# A helical minibinder against PilT

The starting design was a 65-residue minibinder that laid two helices against the twitching motility protein PilT from the Terrabacteria group.

Target sequence: MSKQEIVYNVKEEIAMIQIIVGAKGKGKTKILIDKANSEIGAVKGNVFYLDKSNKIMYELNNKIRLINVKDYCIETPKEFIGFVCGLIAANHDLQKIYLDSFMKIACTCQEDISDVLDKIEMISTKFQVDFIISISINENDLPDTKKQNVIVAL

Starting binder: GHHHHDDEELEKIILAMLPQYKKNRKFLRHERKHGHHHHSEETEKKKEKAREFIKAFRKLVNKYQ

The binder's first helix ran along the target's N-terminal helix, past its nonpolar V7, V10 and I14, and reached the target loops around D93 and Q128. The second helix returned from the target's T125 toward its K11.

All structures and outcomes were computed rather than measured, with designs ranked by comparing their predicted interfaces. Each variant was made from the best design so far, the incumbent, and judged against it. Mutations always refer to the binder.

## The first helix at the target's loops

The first variant was R25I/K33Y. Binder R25 had touched target M16, hydrogen-bonded to Q128 and formed a salt bridge with D130, while binder K33 paired with target D93. The variant ranked lower and could not be placed reliably. Removing positive charges opposite aspartates was a plausible cause.

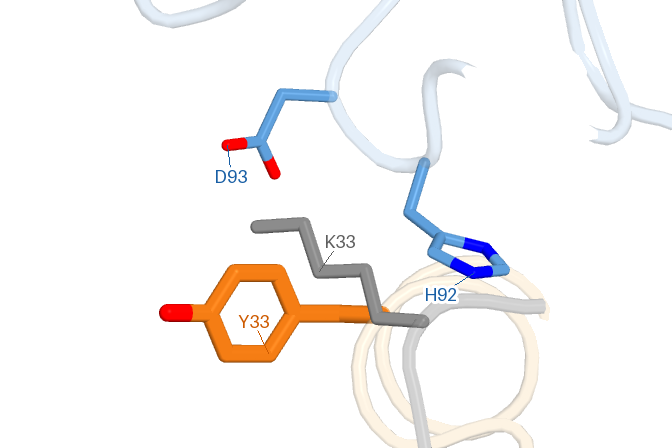
K33Y beside target H92 and D93, with the old side chain gray, the new one orange and target residues blue. Dashes in these pictures mark polar contacts in a single prediction; some don't hold up in repeat predictions, and the text doesn't count them.

R25G/K33S/F57E changed the same pair along with F57, which had rested against target I14. It too ranked lower, with no dependable pose. Lost salt bridges, a helix-loosening glycine or a charge on a nonpolar surface could each have contributed.

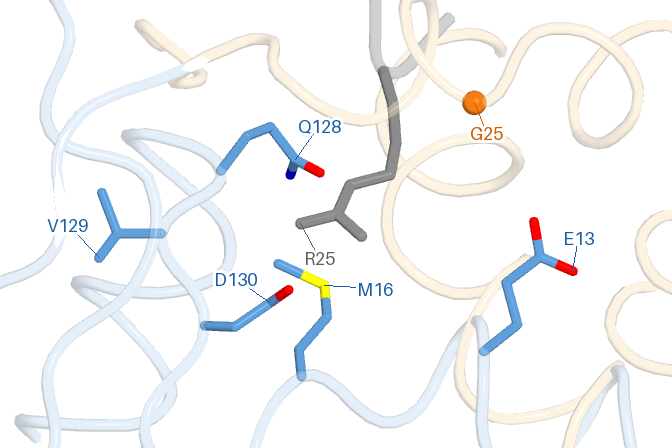
R25G, laid onto the incumbent's pose, near target M16, Q128 and D130.

R32F replaced an arginine that lay against target I88 and F127 and hydrogen-bonded to the backbones of H92, L94 and F127. The result ranked lower, and its placement was uncertain. This single mutation suggested that nonpolar contact was insufficient here, since phenylalanine cannot donate hydrogen bonds to backbone carbonyls.

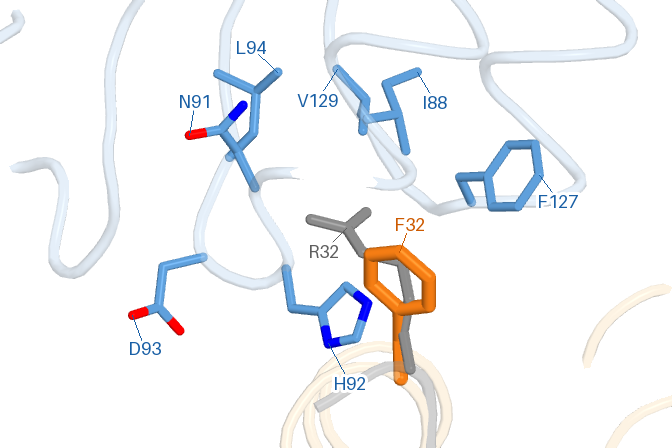
R32F among target I88, H92, L94 and F127.

R32S/Q65I changed that arginine and the binder's terminal glutamine, which had grazed target Y8 and K11. It ranked below the incumbent, without a clear binding mode. Serine was probably too short to span the loops as arginine had.

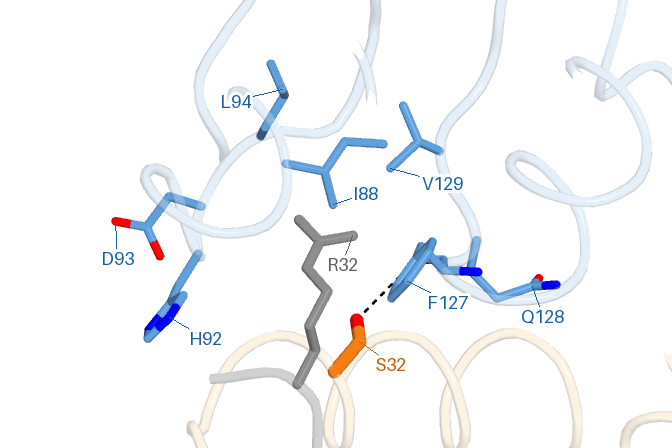
R32S facing target H92, L94 and F127.

## The second helix and the neighboring loop contacts

In R51I/A56E/R58S, binder R51 had touched target T125 and bonded to the K126 backbone, binder R58 had met target M16 and bonded to T125, and binder A56 had no stable partner. The ranking was essentially unchanged. Binder I51 still touched target K126, S58 skimmed target I14, and E56 stayed free. The first helix gained contacts with target K3 and Q4 but lost its salt bridge to target E13. Both arginines seemed replaceable, though the mutations were not kept.

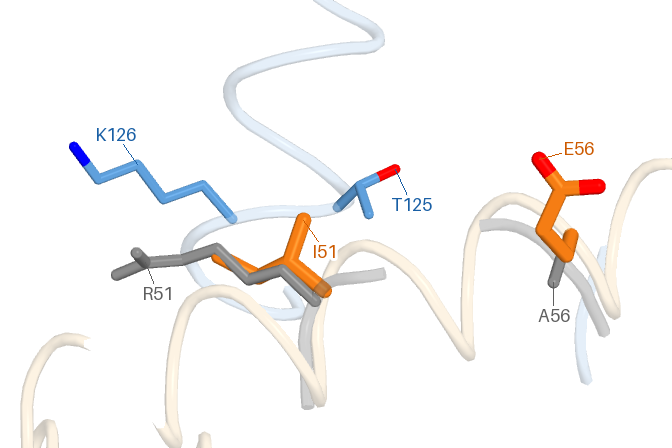
R51I and A56E, shown with target T125 and K126.

R32Y/V61Q altered the loop-binding arginine and a valine nestled against target K11 and I14. This pair ranked lower, leaving no trustworthy pose. A rigid ring may have fitted the loops poorly, or glutamine may have been too polar beside target I14.

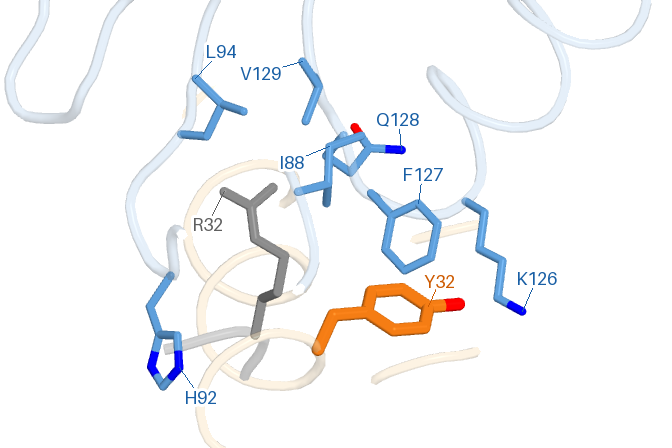
R32Y near target I88, H92, L94 and F127.

R25A/F57W removed the partner of target Q128 and D130 and enlarged the ring over target I14. The design ranked lower and its position was unresolved, so lost polar bonds could not be distinguished from crowding.

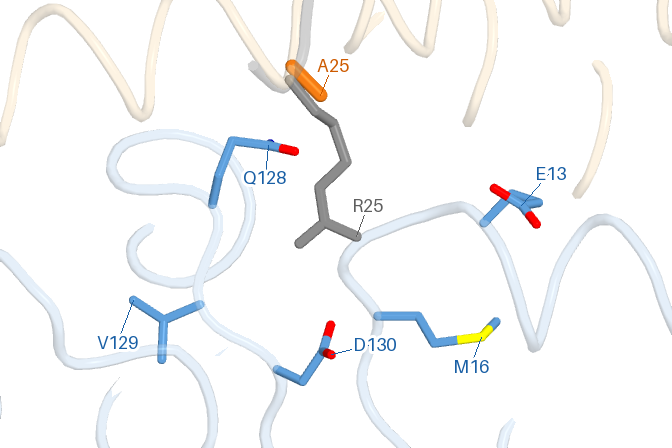
R25A opposite target M16, Q128 and D130.

R51I/Y64L revisited the arginine at target K126 and replaced a tyrosine that touched target V7 and Y8, with a backbone hydrogen bond to K11. It ranked about level and was set aside. Binder L64 retained the target V7 contact and the backbone bond, suggesting that the ring was optional. Binder I51 made only glancing contact, while binder I14 and R58 lost target V7 and M16, respectively.

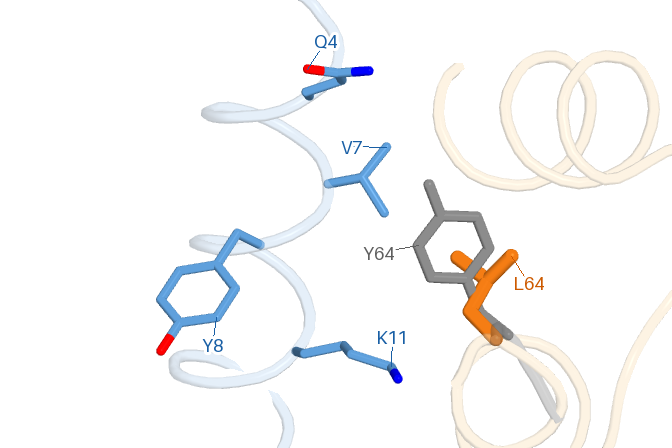
Y64L beside target V7, Y8 and K11.

R32D/K55H changed the arginine at the target's loop backbones and a lysine lying against target T125. A lower rank followed, with no reliable placement. A short, negative aspartate would be expected to suit carbonyl oxygens poorly, although its effect was not isolated.

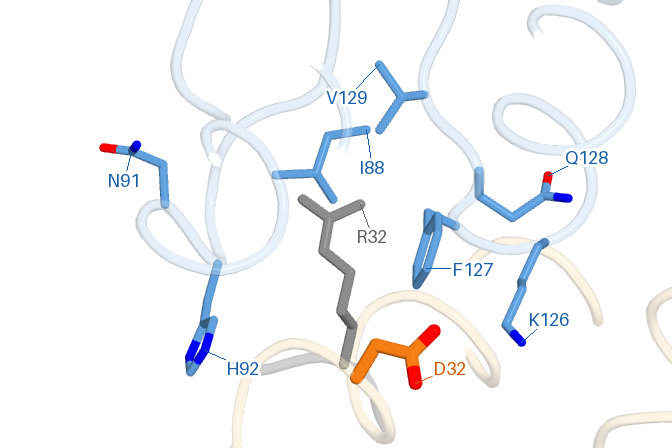
R32D, superimposed on the incumbent's pose, near target I88, H92 and F127.

## Along the first helix

R25H/K33Y again exchanged the partners of target D130 and D93. It ranked lower, and the predicted arrangement was doubtful. Tyrosine and a mostly neutral histidine probably could not replace the salt bridges.

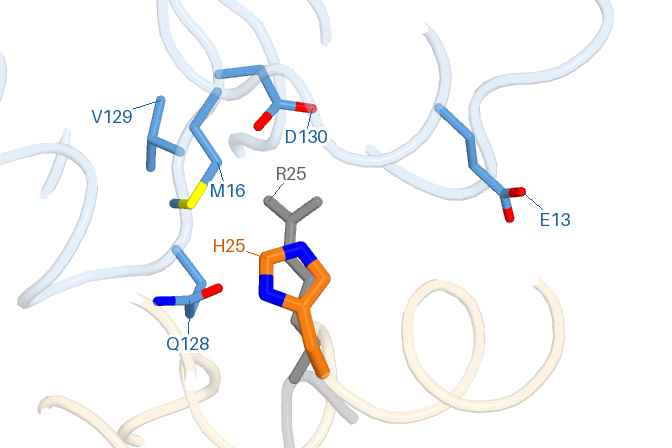
R25H, overlaid on the incumbent's pose, with target M16, Q128 and D130.

L18A/R25K/K33Y changed those two positions and trimmed a leucine that covered target V10. This variant also ranked lower and lacked a credible pose. Since binder position 25 stayed positive, the cost may have come from lost packing or the lost pairing with target D93.

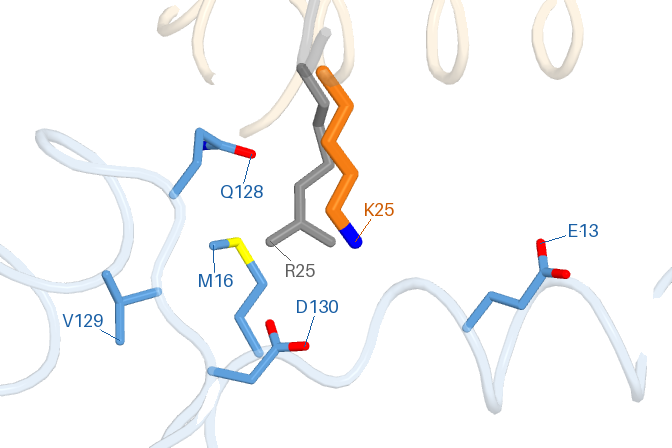
R25K near target M16, Q128 and D130.

E11Y replaced a glutamate lying against target K3, Q4 and V7. It ranked far higher and became the incumbent. The tyrosine contacted target K3, I6 and V7, while binder E8 gained a salt bridge to target K3 and binder V61 reached target V10. The ring likely covered this nonpolar helix face better than a carboxylate, which is costly to shield from water.

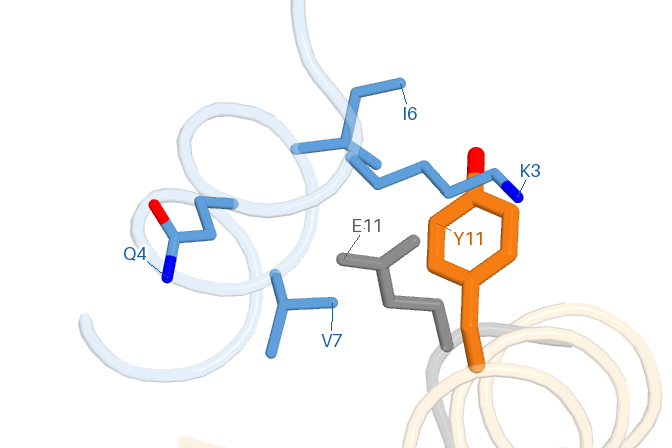
E11Y against target K3, Q4, I6 and V7.

With binder Y11 carried forward, R25Y/R32Y/F57W replaced the arginines at target D130 and the loop backbones, plus the phenylalanine now spanning target V10 and I14. It ranked far lower and could not be positioned with confidence. The new helix contact apparently could not offset these bulky substitutions.

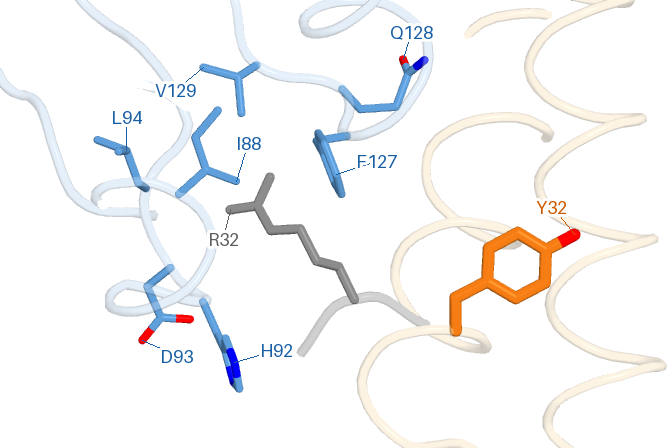
R32Y, laid onto the incumbent's pose, among target H92, L94 and F127.

## The basic side chains and the binder's tail

K22R/Y64L changed the lysine paired with target E13 and the tyrosine now touching target Q4 and V7. The rank hardly moved, and the incumbent stayed. Binder R22 preserved the salt bridge, and L64 kept its contact with target V7 and backbone bond to K11. Binder R58 gained a bond to the target I14 backbone, perhaps balancing packing lost by binder I14, L18 and R25.

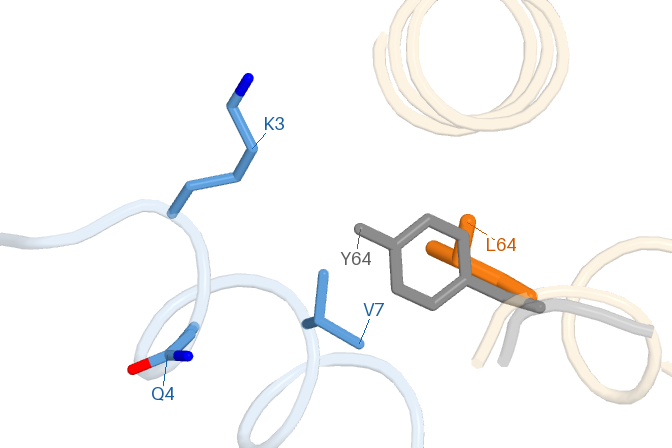
Y64L with target K3, Q4 and V7.

K22R/R32K swapped the basic residues facing target E13 and the loop backbones. The pair ranked higher, and both mutations were kept. Binder R22 still paired with target E13. Binder K32 touched target F127 and bonded to the L94 and F127 backbones, giving up target I88 and H92. Lysine plausibly suited the site as another long, positive hydrogen-bond donor, but the contacts did not explain the improvement.

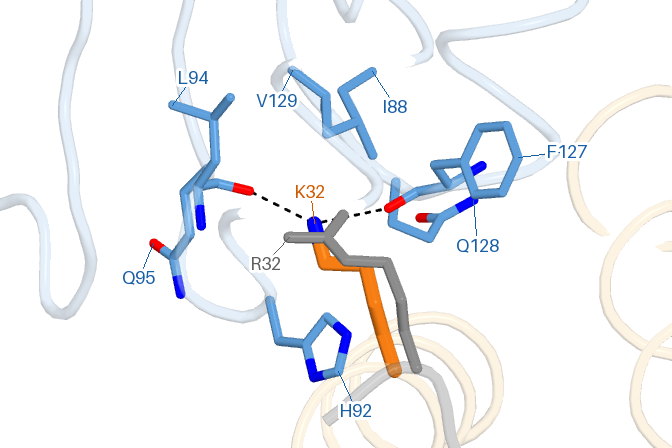
R32K among target I88, H92, L94 and F127.

In R29Y/K32T/Y64T, binder R29 had bonded to the target Q128 backbone and paired with D130, binder K32 had held the loop backbones, and binder Y64 had touched target Q4 and V7. The variant ranked far lower. Binder Y29 and T32 bonded instead to the backbones of target D93 and K126, respectively, while T64 stayed against target V7. Among other shifts, binder R51 lost target K126. The new bonds probably did not compensate for the missing charges and reach.

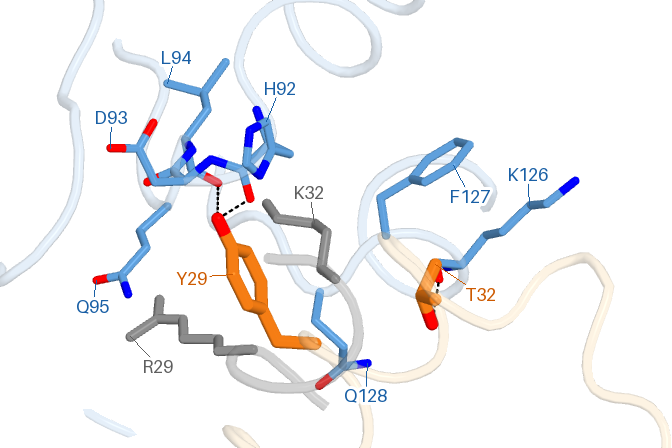
R29Y and K32T near target D93, K126, F127 and Q128.

R25K/I54N/K55I changed the arginine at target M16, Q128 and D130, an isoleucine brushing target M16 and Q128, and the lysine against target T125. It ranked higher and became the incumbent. Binder K25 kept only the bond to target Q128, N54 had no lasting contact, and I55 rested on target T125. Binder R58 traded its bond to target T125 for one to the I14 backbone, and binder K32 lost its bond to target F127. Isoleucine may have suited threonine's methyl group, but no single mutation could be credited.

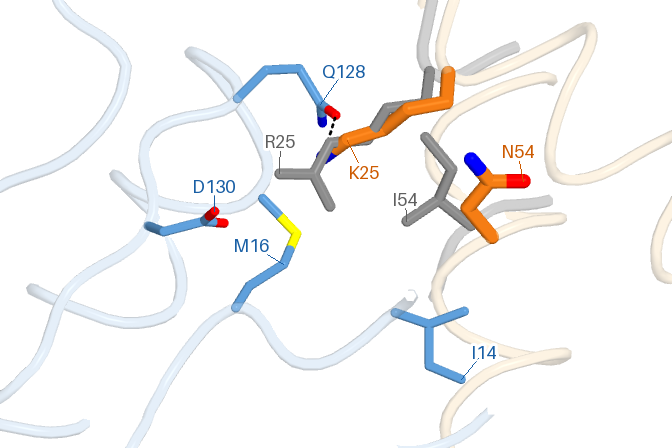
R25K and I54N, shown with target I14, M16, Q128 and D130.

## The whole interface

The best design carried E11Y/K22R/R25K/R32K/I54N/K55I. It ranked far higher than the start, with a confidently predicted interface.

Final binder: GHHHHDDEELYKIILAMLPQYRKNKKFLRHEKKHGHHHHSEETEKKKEKAREFNIAFRKLVNKYQ

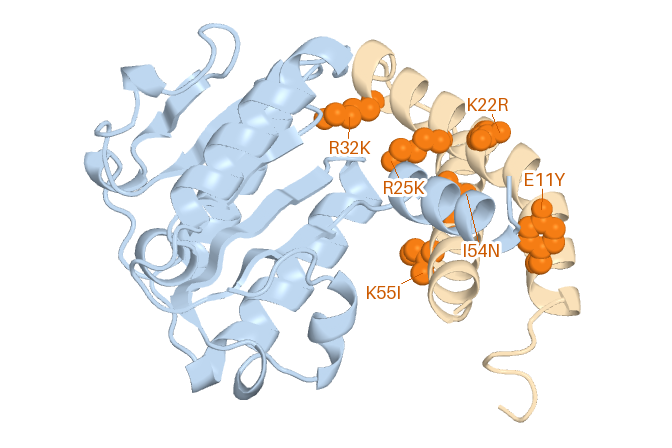
The final complex, with the target pale blue, the binder pale orange and side chains that differ from the start as orange spheres.

The predictions favored nonpolar coverage of the target's N-terminal helix. Tyrosine at binder position 11 gave the clearest gain. Binder I14, L18, Y21, F57 and V61 continued that surface, although none was tested alone.

Around it, the favored designs held long, positive side chains at binder positions 22, 25, 32 and 33, facing target E13, Q128, F127 and D93, respectively. They also retained binder R29, and paired binder E8 with target K3. Binder positions 51, 55, 58 and 64 tolerated some substitution.

The predictions argued most directly against phenylalanine at binder position 32. More broadly, every variant that put an aromatic, short, nonpolar or acidic residue at binder position 25, 32 or 33 ranked lower, though nearly all carried other mutations too.